Interviewer: The target is a NUDIX hydrolase from Clostridium: MEKRIVVVVKGIIKFKNKLLIVKRSDNDDVCPGEWEFPGGKIDFGERPEDALIREIGEEVGLAIKIEGILYTWTTMLNKYKQYIGLNYFCISESDHVTISFEHSDYKWVDEKEIKEYIKDEDILNKLRKIDLDNNKI

The starting design is a 65-residue minibinder: GEEIEDLPEDQEDALLQLMRKGPTEEELRALLEKNAKKRFPGDEAAQAEAVRVHLAANLEVMKKQ

Co-folded model of the target and the binder:
Amino acid sequence: MEKRIVVVVKGIIKFKNKLLIVKRSDNDDVCPGEWEFPGGKIDFGERPEDALIREIGEEVGLAIKIEGILYTWTTMLNKYKQYIGLNYFCISESDHVTISFEHSDYKWVDEKEIKEYIKDEDILNKLRKIDLDNNKI
Amino acid sequence: GEEIEDLPEDQEDALLQLMRKGPTEEELRALLEKNAKKRFPGDEAAQAEAVRVHLAANLEVMKKQ
Repeated sequence: MEKRIVVVVKGIIKFKNKLLIVKRSDNDDVCPGEWEFPGGKIDFGERPEDALIREIGEEVGLAIKIEGILYTWTTMLNKYKQYIGLNYFCISESDHVTISFEHSDYKWVDEKEIKEYIKDEDILNKLRKIDLDNNKI
Repeated sequence: GEEIEDLPEDQEDALLQLMRKGPTEEELRALLEKNAKKRFPGDEAAQAEAVRVHLAANLEVMKKQ
């Protein structure tokens, strides 16, 4: 079997002092109702930032300004397929979310609240790099 | 290596989320069994084969991480 790489883009989207998280749909067989950052796969030939703007518009109905990459990650799905994630810090001028069928809920969370939803300490440490008052990494 | 087919998109996404957490073998097997029952309802032989093939492919990368 041919080895493949899949690239996903995720938006860590700020409105005022809060970040947007979305809840996975309940039809997920494992980790139903888990919270994550919105985003999706890039299409072949698509620039990563264009993919993120498209995915965020589709999934949560927001227009965003991309400030930069906060962190990347990689996971081997199996011996033939590798996922690479590009997680961008983004600014929205609106908190009006229109959620798509892919997610069952959304929430705007501040620094104290996010620990109730995102349990991975490595991710939480990366989020602490954001200067929310100045919209900078 | 043994050939494997792509999972349905929702099942691949669930597998990805699990692999990102660094699952135990037992957690991985549980997901694969649940997925196989959904893909091959009532067909225990097809379920067992799907679990065997995917588990082998996933375990290989778990040992390297």

How does it sit on the target?

Designer: Every structure and outcome here comes from computational prediction, with nothing measured in a lab. The binder's first helix lies across the target's strands, with its Leu15 and Leu16 against a patch formed by target Thr75, Leu77 and Tyr83. Nearby, binder Asp6 and Glu12 pair with target Lys81. The second helix meets target Asp29 and Val30, while the opening loop and third helix flank the target loop carrying Lys79 and Tyr80. This design is our reference until a mutant improves on it.

Interviewer: In which direction do the binder mutations E9P and Q65F shift affinity?

Designer: Downward; predicted affinity drops sharply. Binder Glu9 and Gln65 only graze target Lys41 and Met76, respectively, yet the mutant cannot be placed reliably. Proline lacks a backbone NH and may disturb the first helix, but the contacts don't explain the loss.

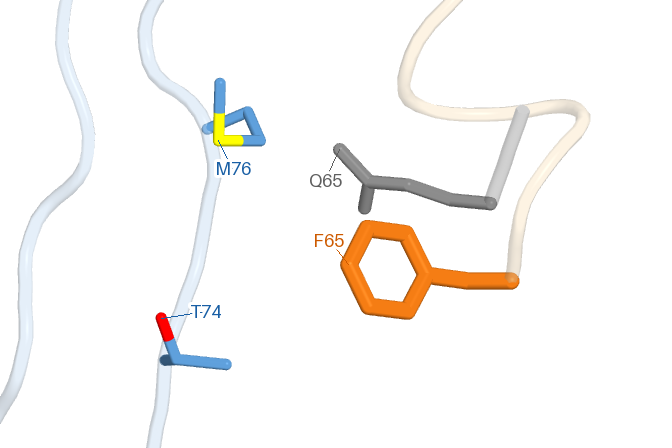
Q65F near target Thr74 and Met76, with the old side chain gray, the new one orange and target residues blue. In every panel, a dashed line is a polar contact in that particular model; only those that persist from model to model count as bonds in the text.

Interviewer: Is the I4P, N58V mutant worth synthesizing for tighter binding?

Designer: Yes, it is predicted to bind better. In the binder's opening loop, Pro4 keeps isoleucine's contact with target Tyr80 but leaves Asn78. In the third helix, Val58 trades a hydrogen bond to target Leu77's backbone for packing against Asn78. A stiffer loop or the new packing could be responsible. Both mutations enter the reference.

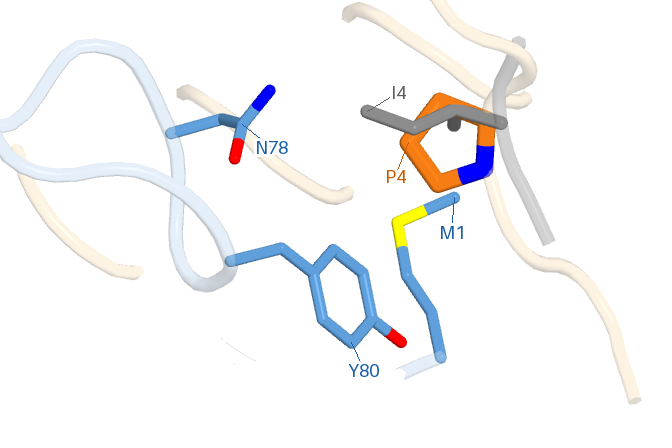
I4P beside target Met1, Asn78 and Tyr80.

Interviewer: Is binding lower or higher after E9D and Q17R?

Designer: Much lower, by prediction. In the reference, binder Glu9 forms a salt bridge with target Lys41, and binder Gln17 rests against target Arg24 and Cys31. The shorter aspartate might not reach that lysine, but the mutant has no trustworthy bound structure in which to check.

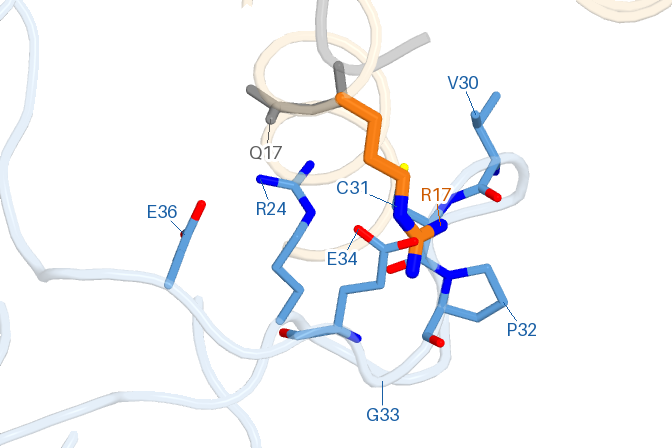
Q17R laid onto the reference pose, near target Arg24, Val30, Cys31 and Glu36.

Interviewer: Do R20Q and A57S bring stronger binding than the reference?

Designer: No, computed binding roughly matches it. Binder Gln20 keeps arginine's contact with target Thr75 but loses Trp73. Binder Ser57 hydrogen-bonds to target Lys79's backbone, though alanine's backbone-to-backbone bond there disappears. These trades may cancel, and neither mutation is kept.

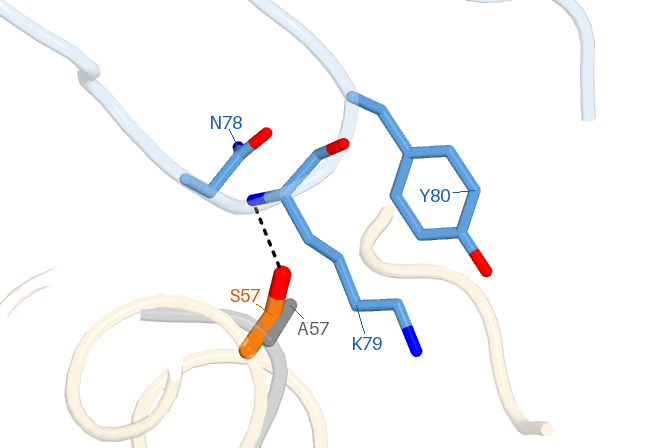
A57S beside target Asn78, Lys79 and Tyr80.

Interviewer: Which way does affinity move with D6L, E12Y and L16F?

Designer: Steeply downward, in the prediction, with no dependable placement of the binder. Its Asp6 normally pairs with target Arg4 and Lys81, its Glu12 bonds to target Lys81 and Tyr83, and its Leu16 lies on target Thr75 and Tyr83. Removing both acids from a basic patch is a plausible cause, though phenylalanine's bulk could contribute.

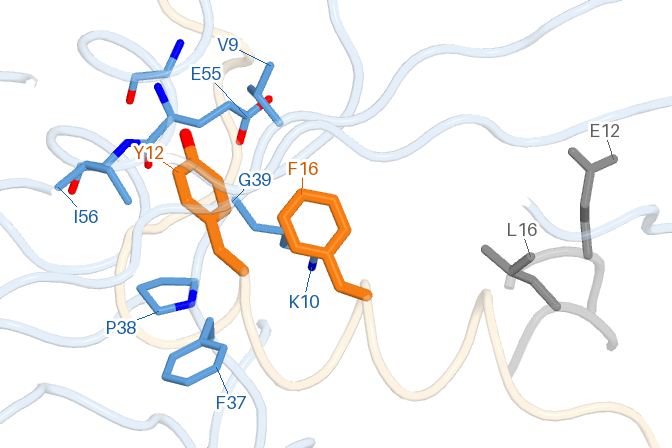
E12Y and L16F laid onto the reference pose, with target residues including Val9, Lys10, Phe37 and Glu55.

Interviewer: Would N35Q with A57S be worth making?

Designer: Yes, tighter binding is expected. Binder Ser57 now keeps the backbone-to-backbone bond with target Lys79 and adds a side-chain hydrogen bond to that same backbone, so a small hydroxyl seems to suit this loop. Binder position 35 has no lasting target contact with either side chain, but could act indirectly. The reference takes both mutations.

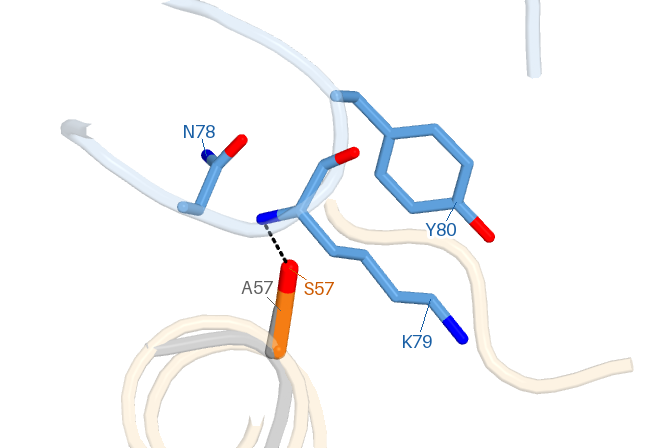
A57S with target Asn78, Lys79 and Tyr80.

Interviewer: Do M19L, R20L and S57T leave binding lower or higher?

Designer: Far lower, as modelled. Binder Leu19 settles against target Leu77, which methionine only brushes, and binder Leu20 retains target Trp73 and Thr75. Binder Thr57, however, touches target Asn78 and Lys79 without serine's hydrogen bonds, and binder Asp6 loses target Lys81. Threonine's branch may spoil the fit, though its effect isn't isolated.

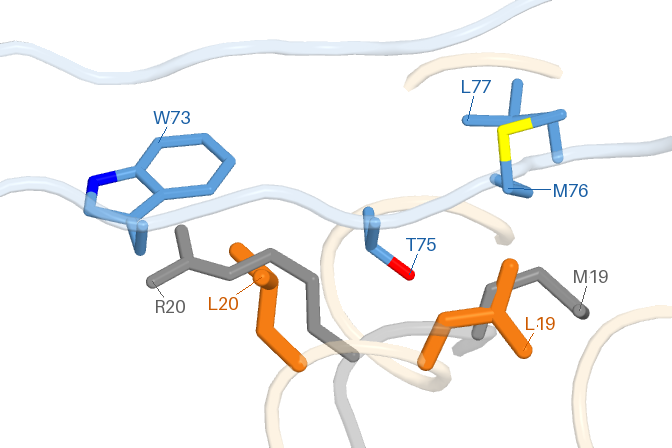
R20L and M19L against target Trp73, Thr75, Met76 and Leu77.

Interviewer: Does the E3L, P4L, E12D mutant bind more strongly than the reference?

Designer: No, predicted binding weakens. Binder Leu3 gives up glutamate's hold on target Met1 and Tyr80, although binder Leu4 touches both. Binder Asp12 preserves the bonds to target Lys81 and Tyr83 but no longer reaches Leu77, suggesting that glutamate's length is useful as well as its charge.

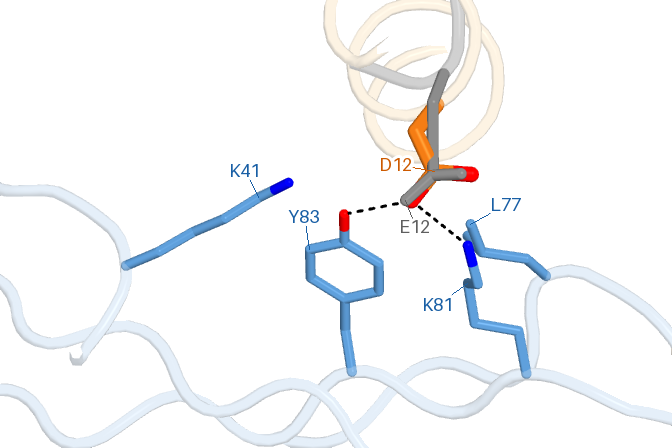
E12D among target Lys41, Leu77, Lys81 and Tyr83.

Interviewer: Where do Q17R, G22N and L28A send affinity?

Designer: Upward; it is predicted to rise. Binder Arg17 still lies against target Arg24 and gains a salt bridge to Glu36, which may outweigh the nearby positive charges of target Lys10 and Arg24. Binder positions 22 and 28 make no stable target contact before or after. All three mutations join the reference. Arg17 can evidently be accommodated, which casts suspicion on its earlier partner, E9D.

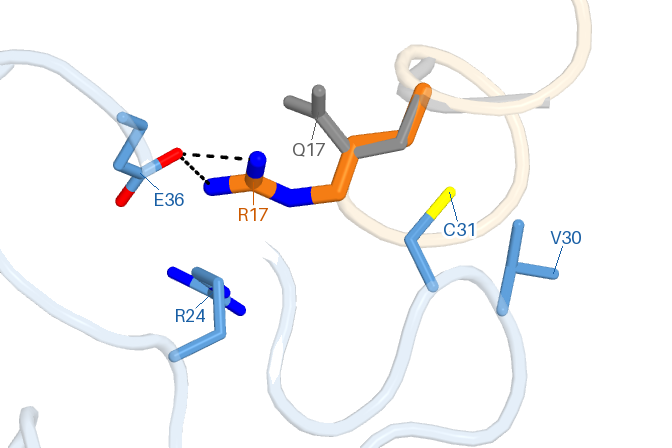
Q17R among target Arg24, Val30, Cys31 and Glu36.

Interviewer: If I want tighter binding, should I synthesize R20Q with E60W?

Designer: Yes, the prediction improves. Binder Gln20 again lets go of target Trp73 while keeping Thr75. Binder Trp60 lies against target Lys79 without glutamate's salt bridge. Elsewhere, binder Met19 gains target Leu77, and binder Lys34 pairs with target Asp29. The mutated residues' own contacts don't explain the gain, so it may be indirect. Both are carried forward.

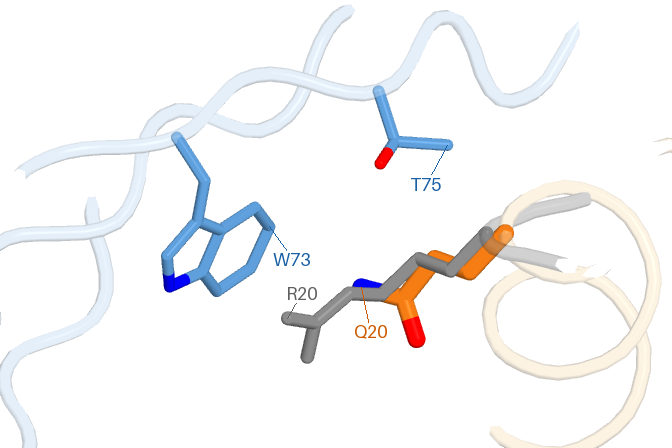
R20Q beside target Trp73 and Thr75.

Interviewer: After E12M, L16H and V61A, is binding lower or higher?

Designer: It is computed to be much lower. Binder Met12 still touches target Lys81 but loses the salt bridge, the Tyr83 hydrogen bond and the Leu77 contact. Binder His16 adds target Trp73 and Leu77, and binder Ala61 retains target Met76 and Asn78. Salt bridges to target Arg4 and Arg24 also vanish, so extra packing apparently cannot replace the polar network.

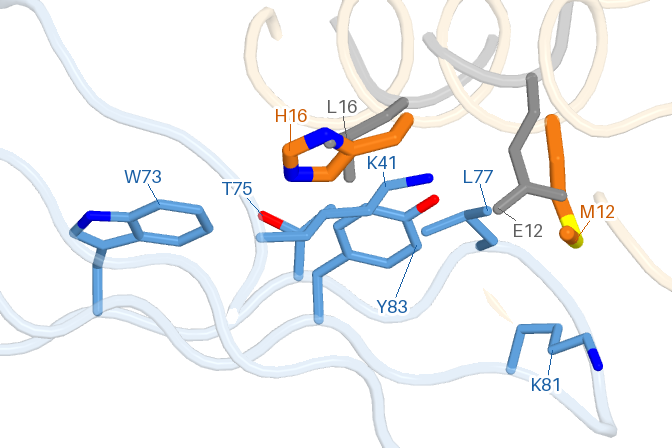
E12M and L16H facing target Trp73, Thr75, Leu77, Lys81 and Tyr83.

Interviewer: Do K34L and W60F strengthen binding beyond the reference?

Designer: No, expected binding is about equal, and the reference stays. Binder Leu34 touches target Asp29 without lysine's salt bridge, and binder Phe60 rests on target Lys79 as tryptophan does. That bridge may be dispensable, or offset by a new one between binder Arg17 and target Glu34.

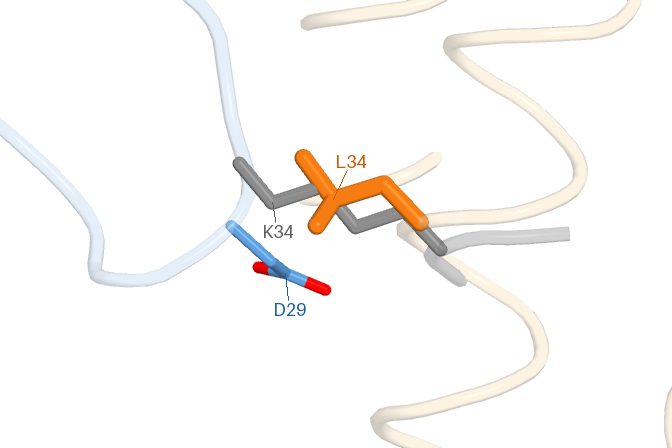
K34L next to target Asp29.

Interviewer: What direction do you predict for E3V with S57W?

Designer: Downward; modelled affinity drops. Binder Val3 keeps target Met1 but loses Tyr80. Binder Trp57 spreads over target Met1 and Asn78 through Tyr80, retaining the backbone bond but lacking serine's hydroxyl bond. Binder Pro4 also leaves target Tyr80, perhaps crowded out by the large ring.

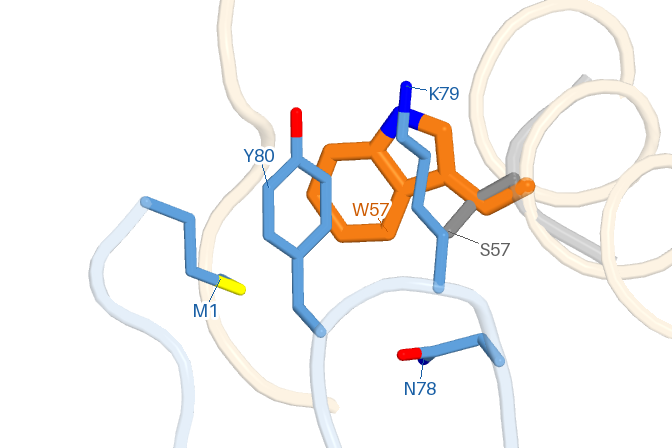
S57W with target Met1, Asn78, Lys79 and Tyr80.

Interviewer: Is Q20N with S57A a mutant worth making?

Designer: No, it is predicted to bind far worse. Binder Asn20 hydrogen-bonds to target Thr75 where glutamine simply packs, while binder Ala57 touches target Asn78 and loses the bonds to Lys79. The binder shifts, shedding contacts with target Val30 and Tyr80. Alanine supports the backbone bond in the starting design, so it may not be the sole cause.

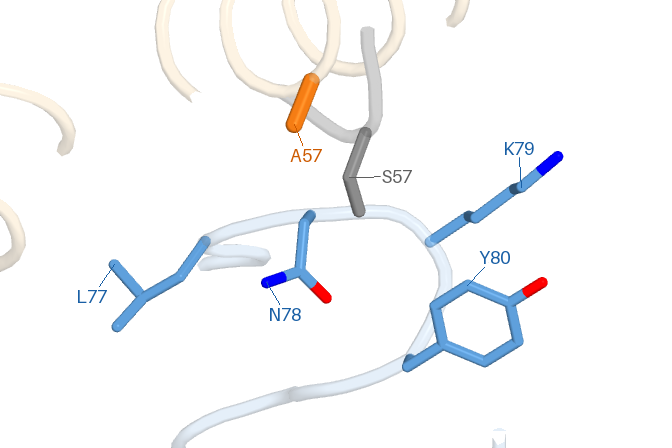
S57A near target Leu77, Asn78, Lys79 and Tyr80.

Interviewer: Is binding lower or higher with S57Y and V58H?

Designer: Lower by a wide predicted margin. Binder His58 hydrogen-bonds to target Leu77's backbone, where valine makes only glancing contact. But binder Tyr57 leans on target Lys79 and Tyr80 without serine's hydrogen bonds, and binder Pro4 again loses Tyr80. Bulk at position 57 is a recurring suspect.

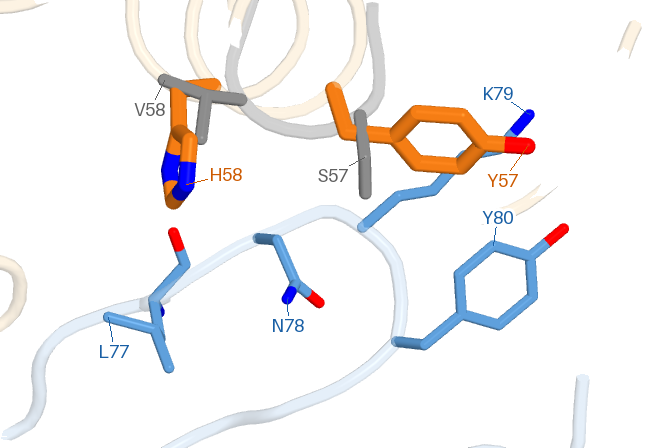
S57Y and V58H along target Leu77 through Tyr80.

Interviewer: Do E9Y and R17N give stronger binding than the reference?

Designer: No, binding is expected to weaken. Binder position 9 remains peripheral, skimming target Glu102 instead of Lys41. Binder Asn17 keeps target Arg24 and Cys31 but loses Val30 and the Glu36 salt bridge, which suggests this site rewards arginine's reach and charge.

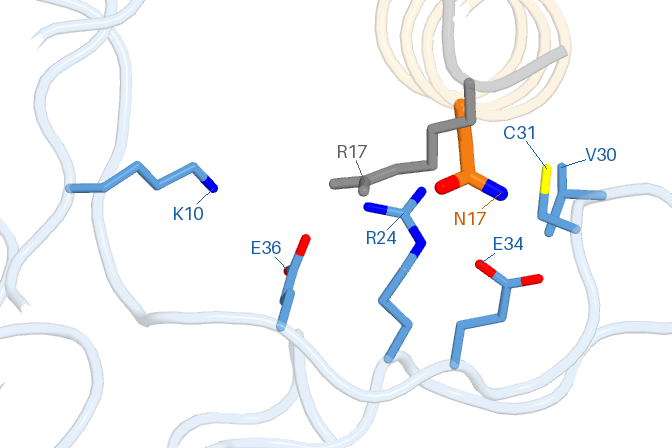
R17N among target Lys10, Arg24, Val30, Cys31 and Glu36.

Interviewer: How do E3R and A14V shift affinity?

Designer: Downward, according to the prediction. Binder Glu3 rests on target Met1 and Tyr80, whereas arginine leaves them and sits near target Arg4, where repulsion is plausible. Binder position 14 makes only faint contact as either alanine or valine.

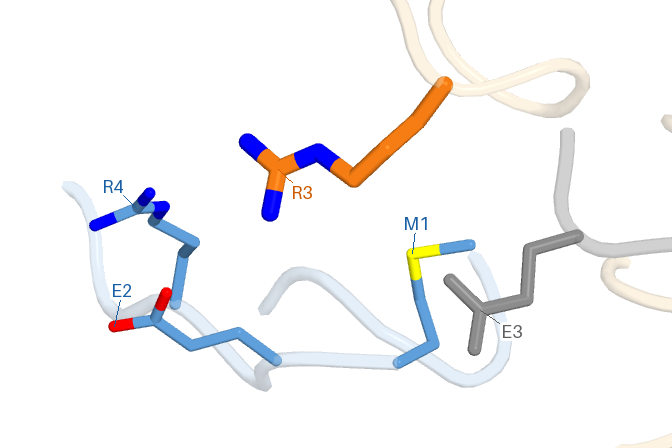
E3R near target Met1, Glu2 and Arg4, with the old binder laid onto the new pose.

Interviewer: Would you synthesize the Q20R, L31A, K34Y mutant for tighter binding?

Designer: No, its computed binding is far worse. Binder Arg20 regains target Trp73, and binder Ala31 still touches target Val30, though with less side chain to bury. Binder Tyr34 loses lysine's packing and salt bridge with target Asp29, and binder Lys38 loses its bridge there too. The second helix's grip probably suffers.

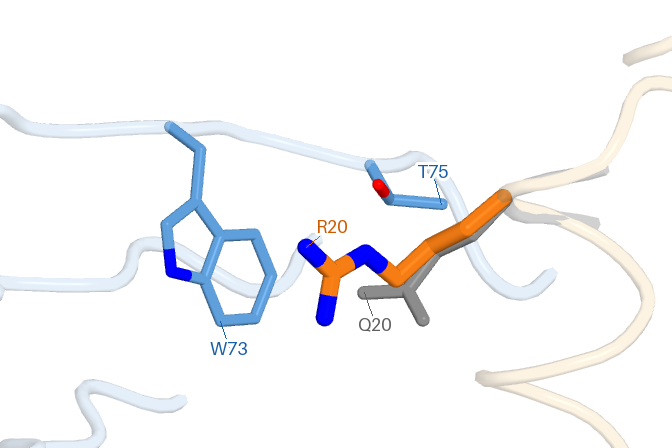
Q20R beside target Trp73 and Thr75.

Interviewer: Do S57A and W60E make binding lower or higher?

Designer: Neither; predicted binding is essentially the same, so the reference stands. Binder Ala57 lacks the hydroxyl but keeps the backbone bond to target Lys79, and binder Glu60 takes over tryptophan's packing on that lysine. The backbone pairing may matter more than either side chain.

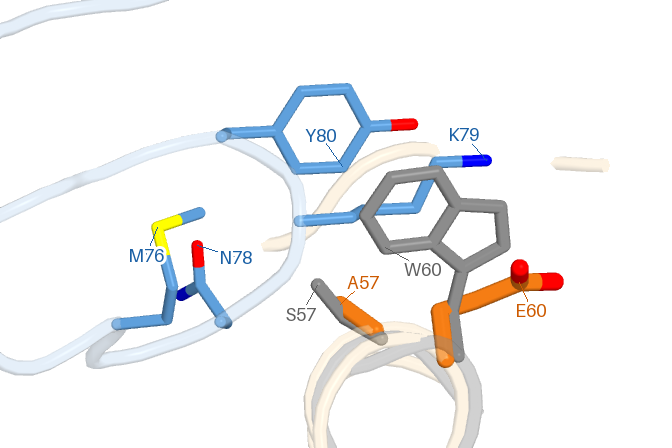
S57A and W60E near target Met76, Asn78, Lys79 and Tyr80.

Interviewer: Which design comes out best overall?

Designer: The one carrying I4P, Q17R, R20Q, G22N, L28A, N35Q, A57S, N58V and E60W. Its interface is modelled with confidence, and it is predicted to bind far better than the start.

Its sequence is: GEEPEDLPEDQEDALLRLMQKNPTEEEARALLEKQAKKRFPGDEAAQAEAVRVHLASVLWVMKKQ

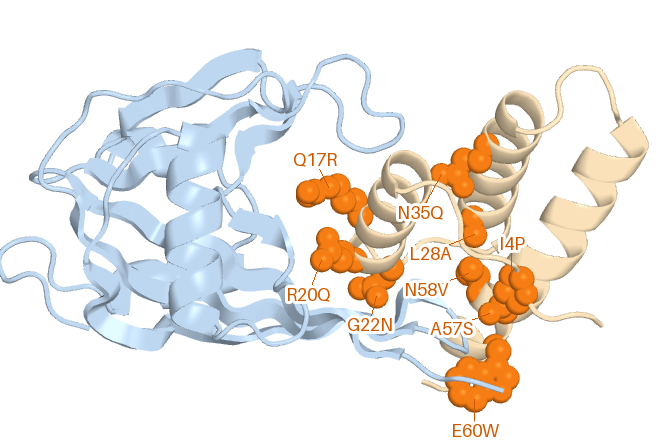
The final complex, with the target pale blue, the binder pale orange and side chains that differ from the start as orange spheres.

Interviewer: What does this target want from a binder?

Designer: The mutations come in groups, so individual roles are inferred. The predictions favor acids at binder positions 6 and 12, facing target Arg4 and Lys81, with glutamate at 12 also reaching target Leu77 and Tyr83. Binder Leu15, Leu16 and Met19 supply nonpolar cover for the neighboring strand surface, and a long, positive residue at 17 reaches target Glu36. Binder Leu18 and Leu31 cover target Val30, with second-helix lysines beside target Asp29.

At the target's Lys79 loop, they favor serine or alanine at binder position 57, held close enough for backbone pairing, and binder Pro4 against target Tyr80. Binder position 60 is more tolerant. They disfavor designs with branched or bulky residues at 57, the acid at 12 removed or shortened, proline at 9, or a positive charge at 3 near target Arg4.